# Single-residue edits of a nanobody against an HPr family protein

The target was an HPr family phosphocarrier protein from a Christensenellaceae bacterium.

Target sequence: MKETPISIKSLLPFNRQQALRIVSKADNFRAQCLIKSKDGVINAKSVLGLMSLRPGDHRLSCNGVDEEQAHETLLELLSVMLSEK

Starting nanobody (VHH), numbered sequentially along the chain: DVQLVESGGGSVQAGGSLRLSCAASGKDFSASAMGWFRQAPGKEREGVAAGHVVVTEKYYADSVKGRFTVSLDNAENTVYLQMNSLKPEDTALYYCAAARRYSERLYLPSVYDYWGQGTQVTVSS

Computed backbone of the complex, before any changes:
Amino acid sequence: MKETPISIKSLLPFNRQQALRIVSKADNFRAQCLIKSKDGVINAKSVLGLMSLRPGDHRLSCNGVDEEQAHETLLELLSVMLSEK
Amino acid sequence: DVQLVESGGGSVQAGGSLRLSCAASGKDFSASAMGWFRQAPGKEREGVAAGHVVVTEKYYADSVKGRFTVSLDNAENTVYLQMNSLKPEDTALYYCAAARRYSERLYLPSVYDYWGQGTQVTVSS
């Protein structure tokens, strides 16, 4: 399992277009990809799940045969989204 | 063209403080990490402090822990270095750097794709 604390509160709430971008990348991997918080766990392969994500302290967790690649790819996407105006 | 522009360098007496800033500009700029390196005359360039855009963990060289703080402003594509309790051995040319790809080894210069021209920090006793 590859899991790191992340800071994405300025992106939240995700709109549908942002959620689709994340799901589109996450679906390329066999690993289970989750965004964890105190209030629960959101599946990064679920558009509706992502759109329900609330601000707070989050962890990105990827677990599976390709967990490292999935984790890196999702971090890079989130970095790009944070850099966009 | 991507440009990294450092500012905030200068001369200060030992025990003083300085704050460095580095703003990235240009089309197609994106980064997973930004950070600071330094090079004193006759020495190799060394990693000072760095942070990720998304991951909250930061890197600090042992020689600066507790004295320096790195922070990122993702909306402005800017990295800062707050330098407190400065010592003469902190005298160096300080470089800003940015990495496109994620890496856990932020102390390695080879991780970074973009480099600034550097800003001089001089600490006198």

All structures and all gains or losses in binding were computed, and none was checked by experiment.

## 1. Ala31→Asp

The binder's Ala31, in CDR1, only grazed target Ser79 and Ser83. Replacing it with aspartate was predicted to be severely damaging, and the starting design remained the baseline. No reliable binding arrangement emerged. A negative charge may be unwelcome near the target's Glu84.

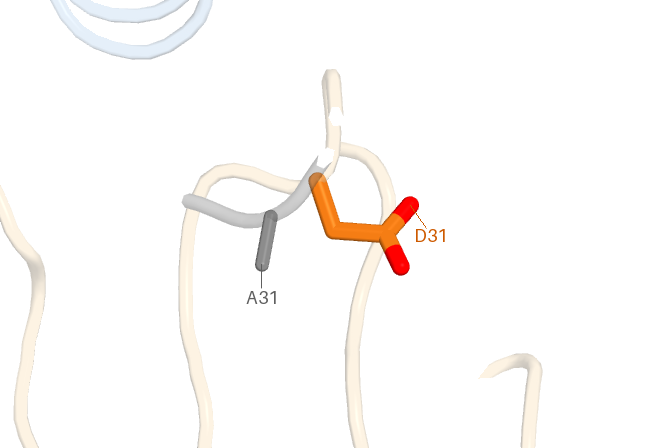
Ala31→Asp, with the old side chain gray and the new one orange; target residues, blue in these close-ups, are too distant to be drawn here. In every panel, a dashed line is a polar contact in that particular model; the text follows the consensus of the predictions, so the two can differ.

## 2. Ala31→Tyr

The same lightly engaged alanine was changed to tyrosine. Predicted affinity rose, and this design became the baseline. Tyr31 rested against target Ser83 and made a backbone hydrogen bond to it. Binder Ser30 also reached target Glu84, although binder Val54 lost touch with target Leu75. The larger side chain probably helped seat CDR1 at the end of the target helix.

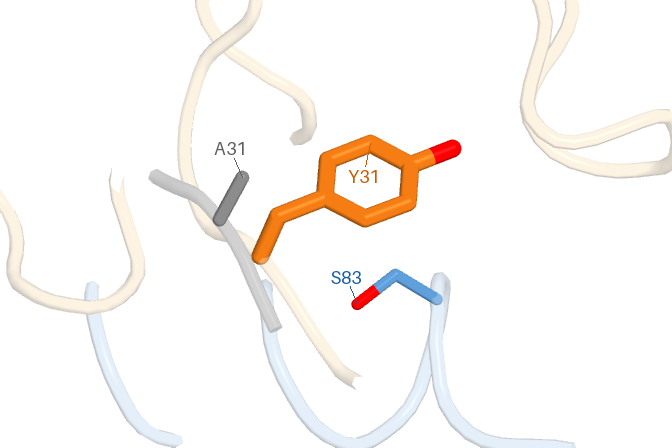
Ala31→Tyr beside target Ser83.

## 3. Ser30→Tyr

Ser30 of CDR1 lay against target Val80 and Glu84. With tyrosine there, the modelled interaction got weaker, so serine was kept. Tyr30 held Val80 but not Glu84, while binder Val55 lost target Thr4 and binder Tyr102 no longer nestled against target Glu76. The bulky ring may have disturbed the fit beyond its own loop.

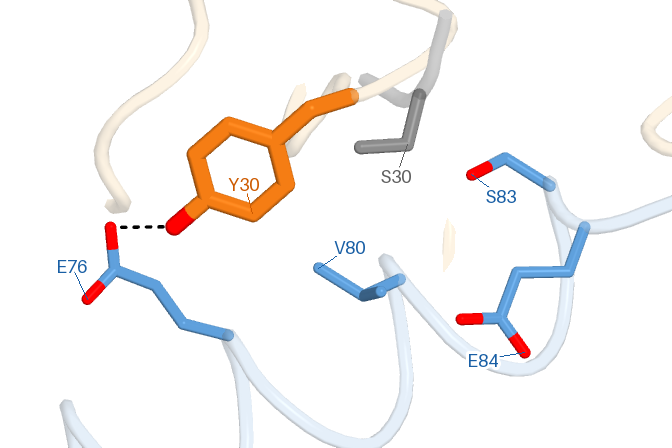
Ser30→Tyr with target Glu76, Val80, Ser83 and Glu84.

## 4. Tyr31→His

Histidine replaced the binder tyrosine that touched and hydrogen-bonded to target Ser83. Predicted affinity fell sharply, and the baseline stood. His31 merely brushed target Ser79 and Ser83. Binder Ser30 lost both its partners, though binder Val54 regained target Leu75. A smaller, more polar ring apparently could not hold CDR1 in place.

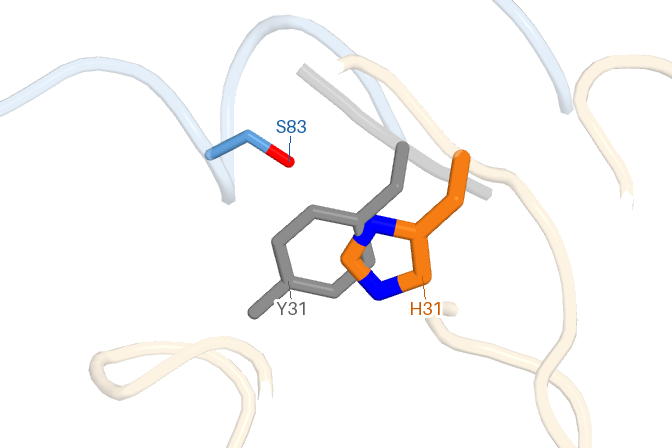
Tyr31→His beside target Ser83.

## 5. Val54→Leu

Val54, in CDR2, contacted target Ile6, Leu78 and Ser79 and shared a backbone hydrogen bond with target Ser7. Leucine was predicted to be advantageous and entered the baseline. It kept that bond and the Ile6 and Leu78 contacts, and reached target Ile8 and Leu75, while Ser79 dropped out in this model. The longer side chain likely filled more of the hydrophobic groove between the target's strand and helix.

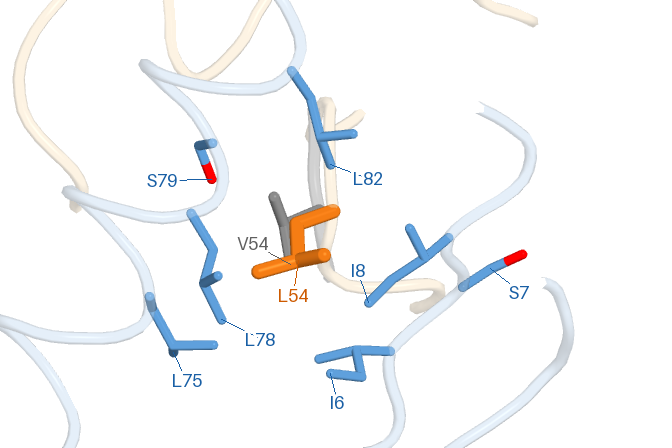
Val54→Leu among target Ile6, Ser7, Ile8, Leu75, Leu78, Ser79 and Leu82.

## 6. Tyr31→Ala

Binder Tyr31, still against target Ser83, was returned to alanine. The modelled interaction weakened, and tyrosine stayed. Ala31 kept the backbone hydrogen bond but lost the close packing, and a new hydrogen bond from binder Asn77 to the Ser83 backbone did not compensate. This suggested that the tyrosine side chain itself contributed.

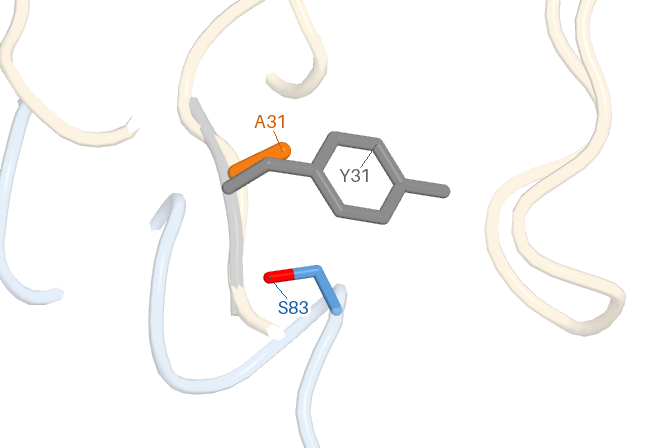
Tyr31→Ala beside target Ser83.

## 7. Tyr31→His

Histidine again replaced the tyrosine at target Ser83, now in a binder carrying Leu54. The edit was predicted to be highly damaging and was discarded. The complex could not be modelled with confidence, so the improved CDR2 evidently did not rescue histidine.

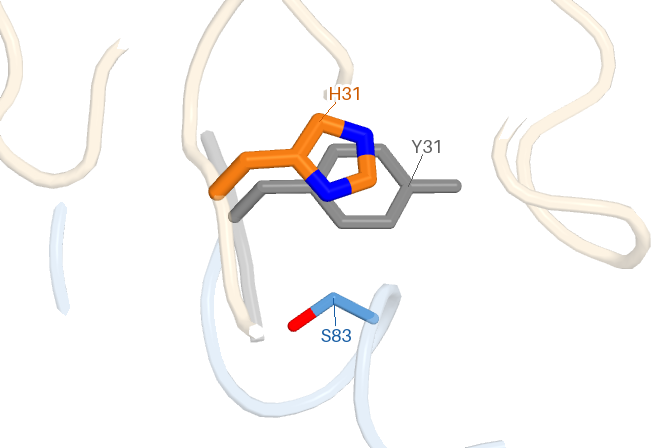
Tyr31→His in the Leu54 background, with target Ser83.

## 8. Tyr31→Gly

Glycine removed the binder side chain that leaned on target Ser83. A large drop in predicted affinity followed, leaving the baseline unchanged. No dependable placement was found. Alanine had cost less, so glycine's extra flexibility may have added to the loss of the ring.

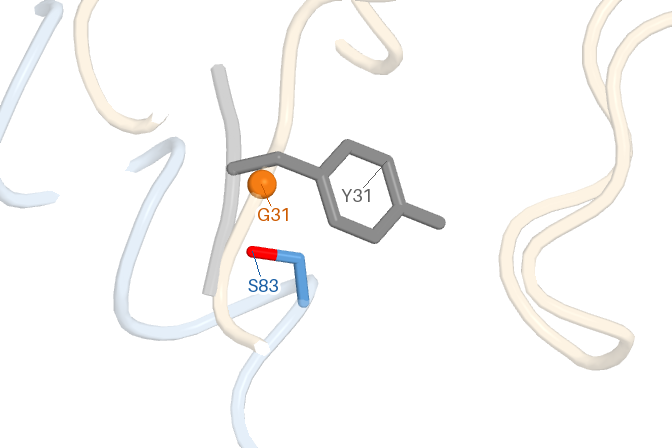
Tyr31→Gly laid onto the earlier design's pose, with target Ser83.

## 9. Val53→Ser

Val53 of CDR2 sat against target Ser79 and Leu82. Serine made the modelled interaction much weaker and was not adopted. The binder shifted, leaving Ser53 only faintly in contact with target Ser7. Binder Tyr31 moved from Ser83 to Ser79 and Leu82, binder His52 hydrogen-bonded to Ser79, and binder Ser30 left target Val80. Valine's nonpolar cover of Leu82 probably helped fix the binder's position.

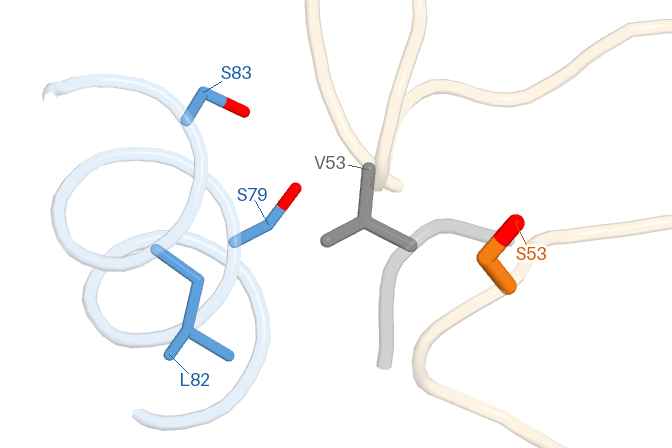
Val53→Ser with target Ser79, Leu82 and Ser83.

## 10. Tyr31→Pro

Proline took the place of binder Tyr31, the partner of target Ser83. Predicted affinity fell steeply, and the baseline was retained. The binding geometry was left uncertain. Proline restricts the backbone and lacks an amide hydrogen, either of which could have upset this loop.

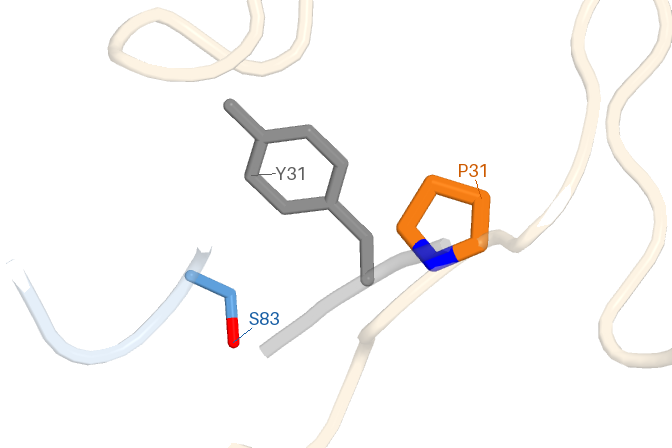
Tyr31→Pro beside target Ser83.

## 11. Ser30→Arg

Binder Ser30, next to target Val80 and Glu84, became arginine. This was predicted to be strongly damaging, and serine remained. Arg30 formed no salt bridge with Glu84 and lay against Ser83 instead. Binder Tyr31 lost its packing there, and binder Leu54 lost target Ile8. As with tyrosine, a large residue at position 30 seemed to crowd out useful contacts.

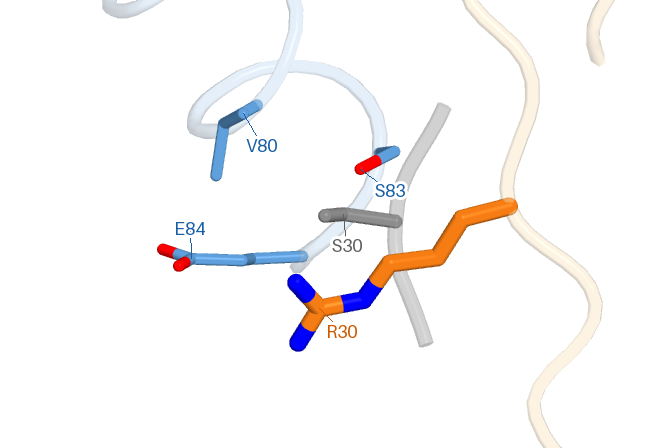
Ser30→Arg with target Val80, Ser83 and Glu84.

## 12. Leu54→Phe

Binder Leu54, which lay among target Ile6, Ile8, Leu75 and Leu78, was changed to phenylalanine. The modelled interaction got far weaker, so leucine was kept. No trustworthy complex was obtained. The groove that favored leucine over valine may have been too tight for a rigid ring.

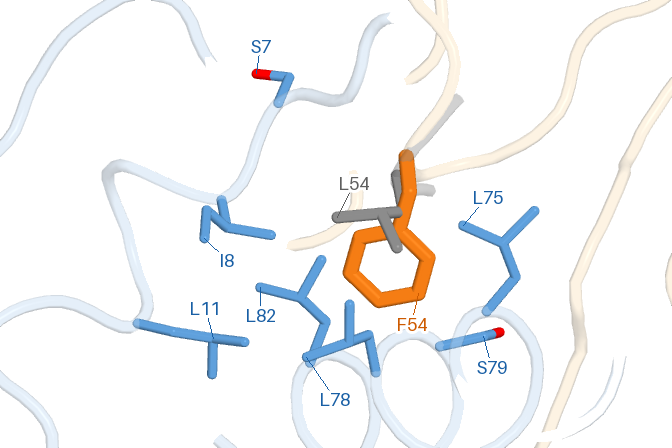
Leu54→Phe among target Ser7, Ile8, Leu11, Leu75, Leu78, Ser79 and Leu82.

## 13. Ser32→Thr

Ser32, in CDR1, made only marginal contact with target Ser79. With threonine, predicted affinity rose substantially, and the design became the baseline. Thr32 sat firmly against Ser79. Its added methyl group plausibly closed a small gap while preserving the hydroxyl, and its branching may have steadied the loop.

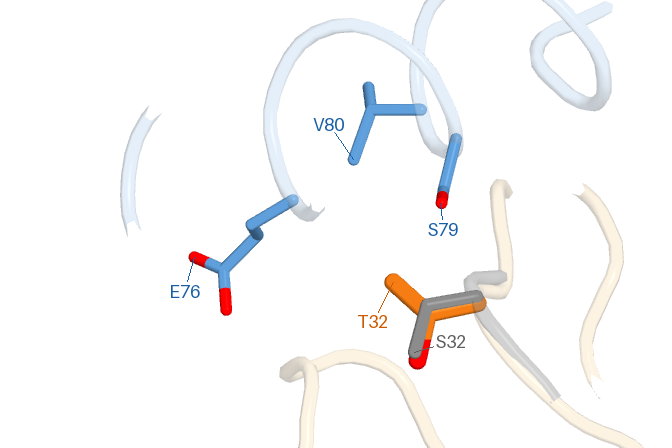
Ser32→Thr with target Glu76, Ser79 and Val80.

## 14. Arg100→Phe

Arg100, in CDR3, just skimmed target Val80. Phenylalanine lowered predicted affinity and was not carried forward. Phe100 only grazed target Glu76 and Val80, while binder Thr32 gained contact with Glu76. The contacts did not explain the decline, though losing a positive charge near an acidic surface might have mattered.

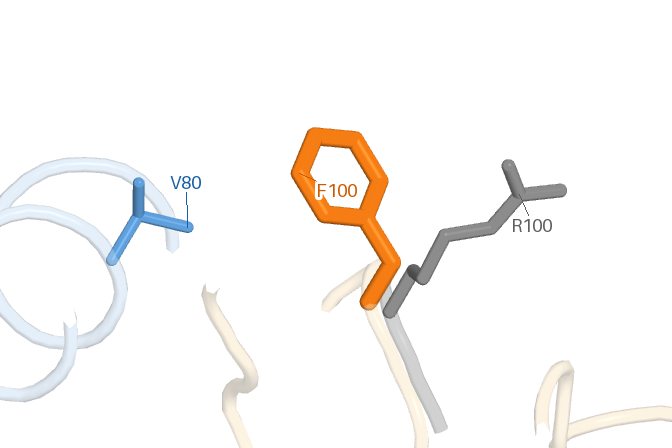
Arg100→Phe beside target Val80.

## 15. Tyr31→Lys

Lysine was substituted for the binder tyrosine resting on target Ser83. The predicted damage was large, and the baseline held. The binder found no convincing position. Since aspartate had also fared badly, this site appeared to suit neither charge.

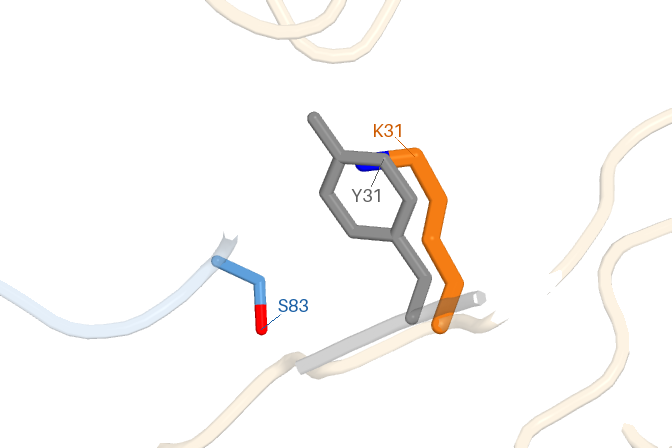
Tyr31→Lys beside target Ser83.

## 16. Asp28→Glu

Asp28 of CDR1 had no lasting contact with the target. Glutamate was predicted to be tolerated, with little change either way, and the baseline kept aspartate. Glu28 came just within reach of target Lys85. So slight a contact at the interface's edge was probably worth little, despite the opposite charges.

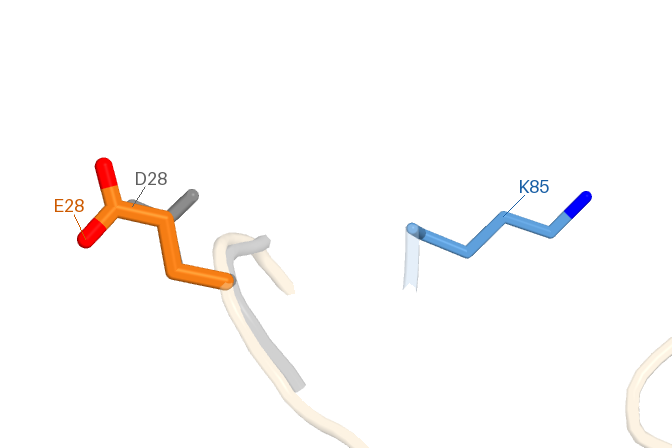
Asp28→Glu near target Lys85.

## 17. Tyr102→Leu

Tyr102, in CDR3, lay across target Glu72, Leu75 and Glu76 and made a backbone hydrogen bond to Glu76. The modelled interaction got weaker with leucine, and tyrosine was retained. Leu102 preserved those contacts, but binder Leu54 lost a contact it had by then made with target Leu82, and binder Glu104 lost its salt bridge to target Lys2. The ring may have helped position the surrounding loops.

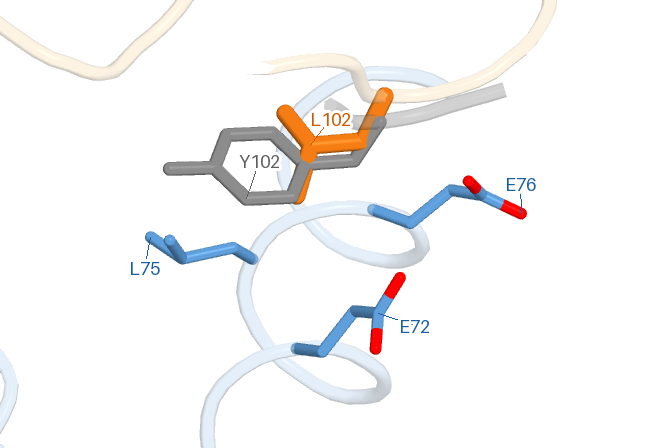
Tyr102→Leu with target Glu72, Leu75 and Glu76.

## Final design and the target's preferences

The best design came from design 13 and combined Ala31→Tyr, Ser32→Thr and Val54→Leu. Its interface was modelled with confidence, and its predicted affinity was far above that of the start.

Final sequence: DVQLVESGGGSVQAGGSLRLSCAASGKDFSYTAMGWFRQAPGKEREGVAAGHVLVTEKYYADSVKGRFTVSLDNAENTVYLQMNSLKPEDTALYYCAAARRYSERLYLPSVYDYWGQGTQVTVSS

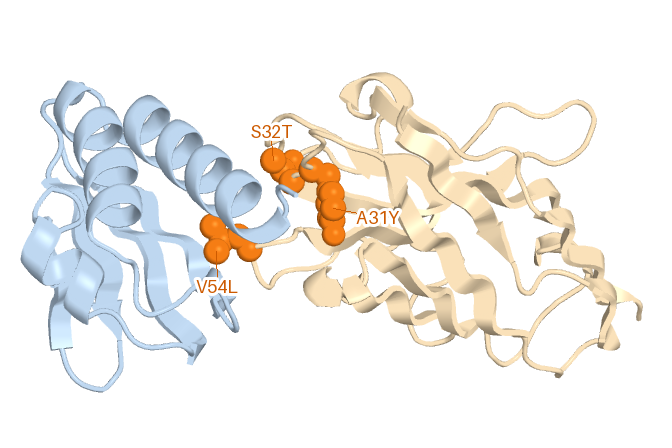
The final complex, with the target pale blue, the binder pale orange and the side chains that differ from the start as orange spheres.

In CDR2, the predictions favored nonpolar side chains of moderate size. Leucine at 54 suited the groove lined by target Ile6, Ile8, Leu75, Leu78 and Leu82 better than valine or phenylalanine, and valine at 53 covered Ser79 and Leu82 better than serine. Backbone hydrogen bonds from binder Leu54 and Thr56 to target Ser7 and Pro5 tied this loop to the target's strand, with binder Val55 against Thr4 and Leu75. Positions 55 and 56 were not varied.

In CDR1, they favored a small residue at 30 beside target Val80 and Glu84, tyrosine at 31 against Ser83, and threonine at 32 against Ser79. In CDR3, they favored keeping Arg100 and Tyr102, the latter spanning target Glu72, Leu75 and Glu76. Binder Arg101, against target Glu76, and Glu104, paired with target Lys2, completed the interface but were untested.

The predictions argued against bulk at position 30, against histidine, glycine, proline or a charged residue at 31, against a small polar residue at 53 and against an aromatic ring at 54.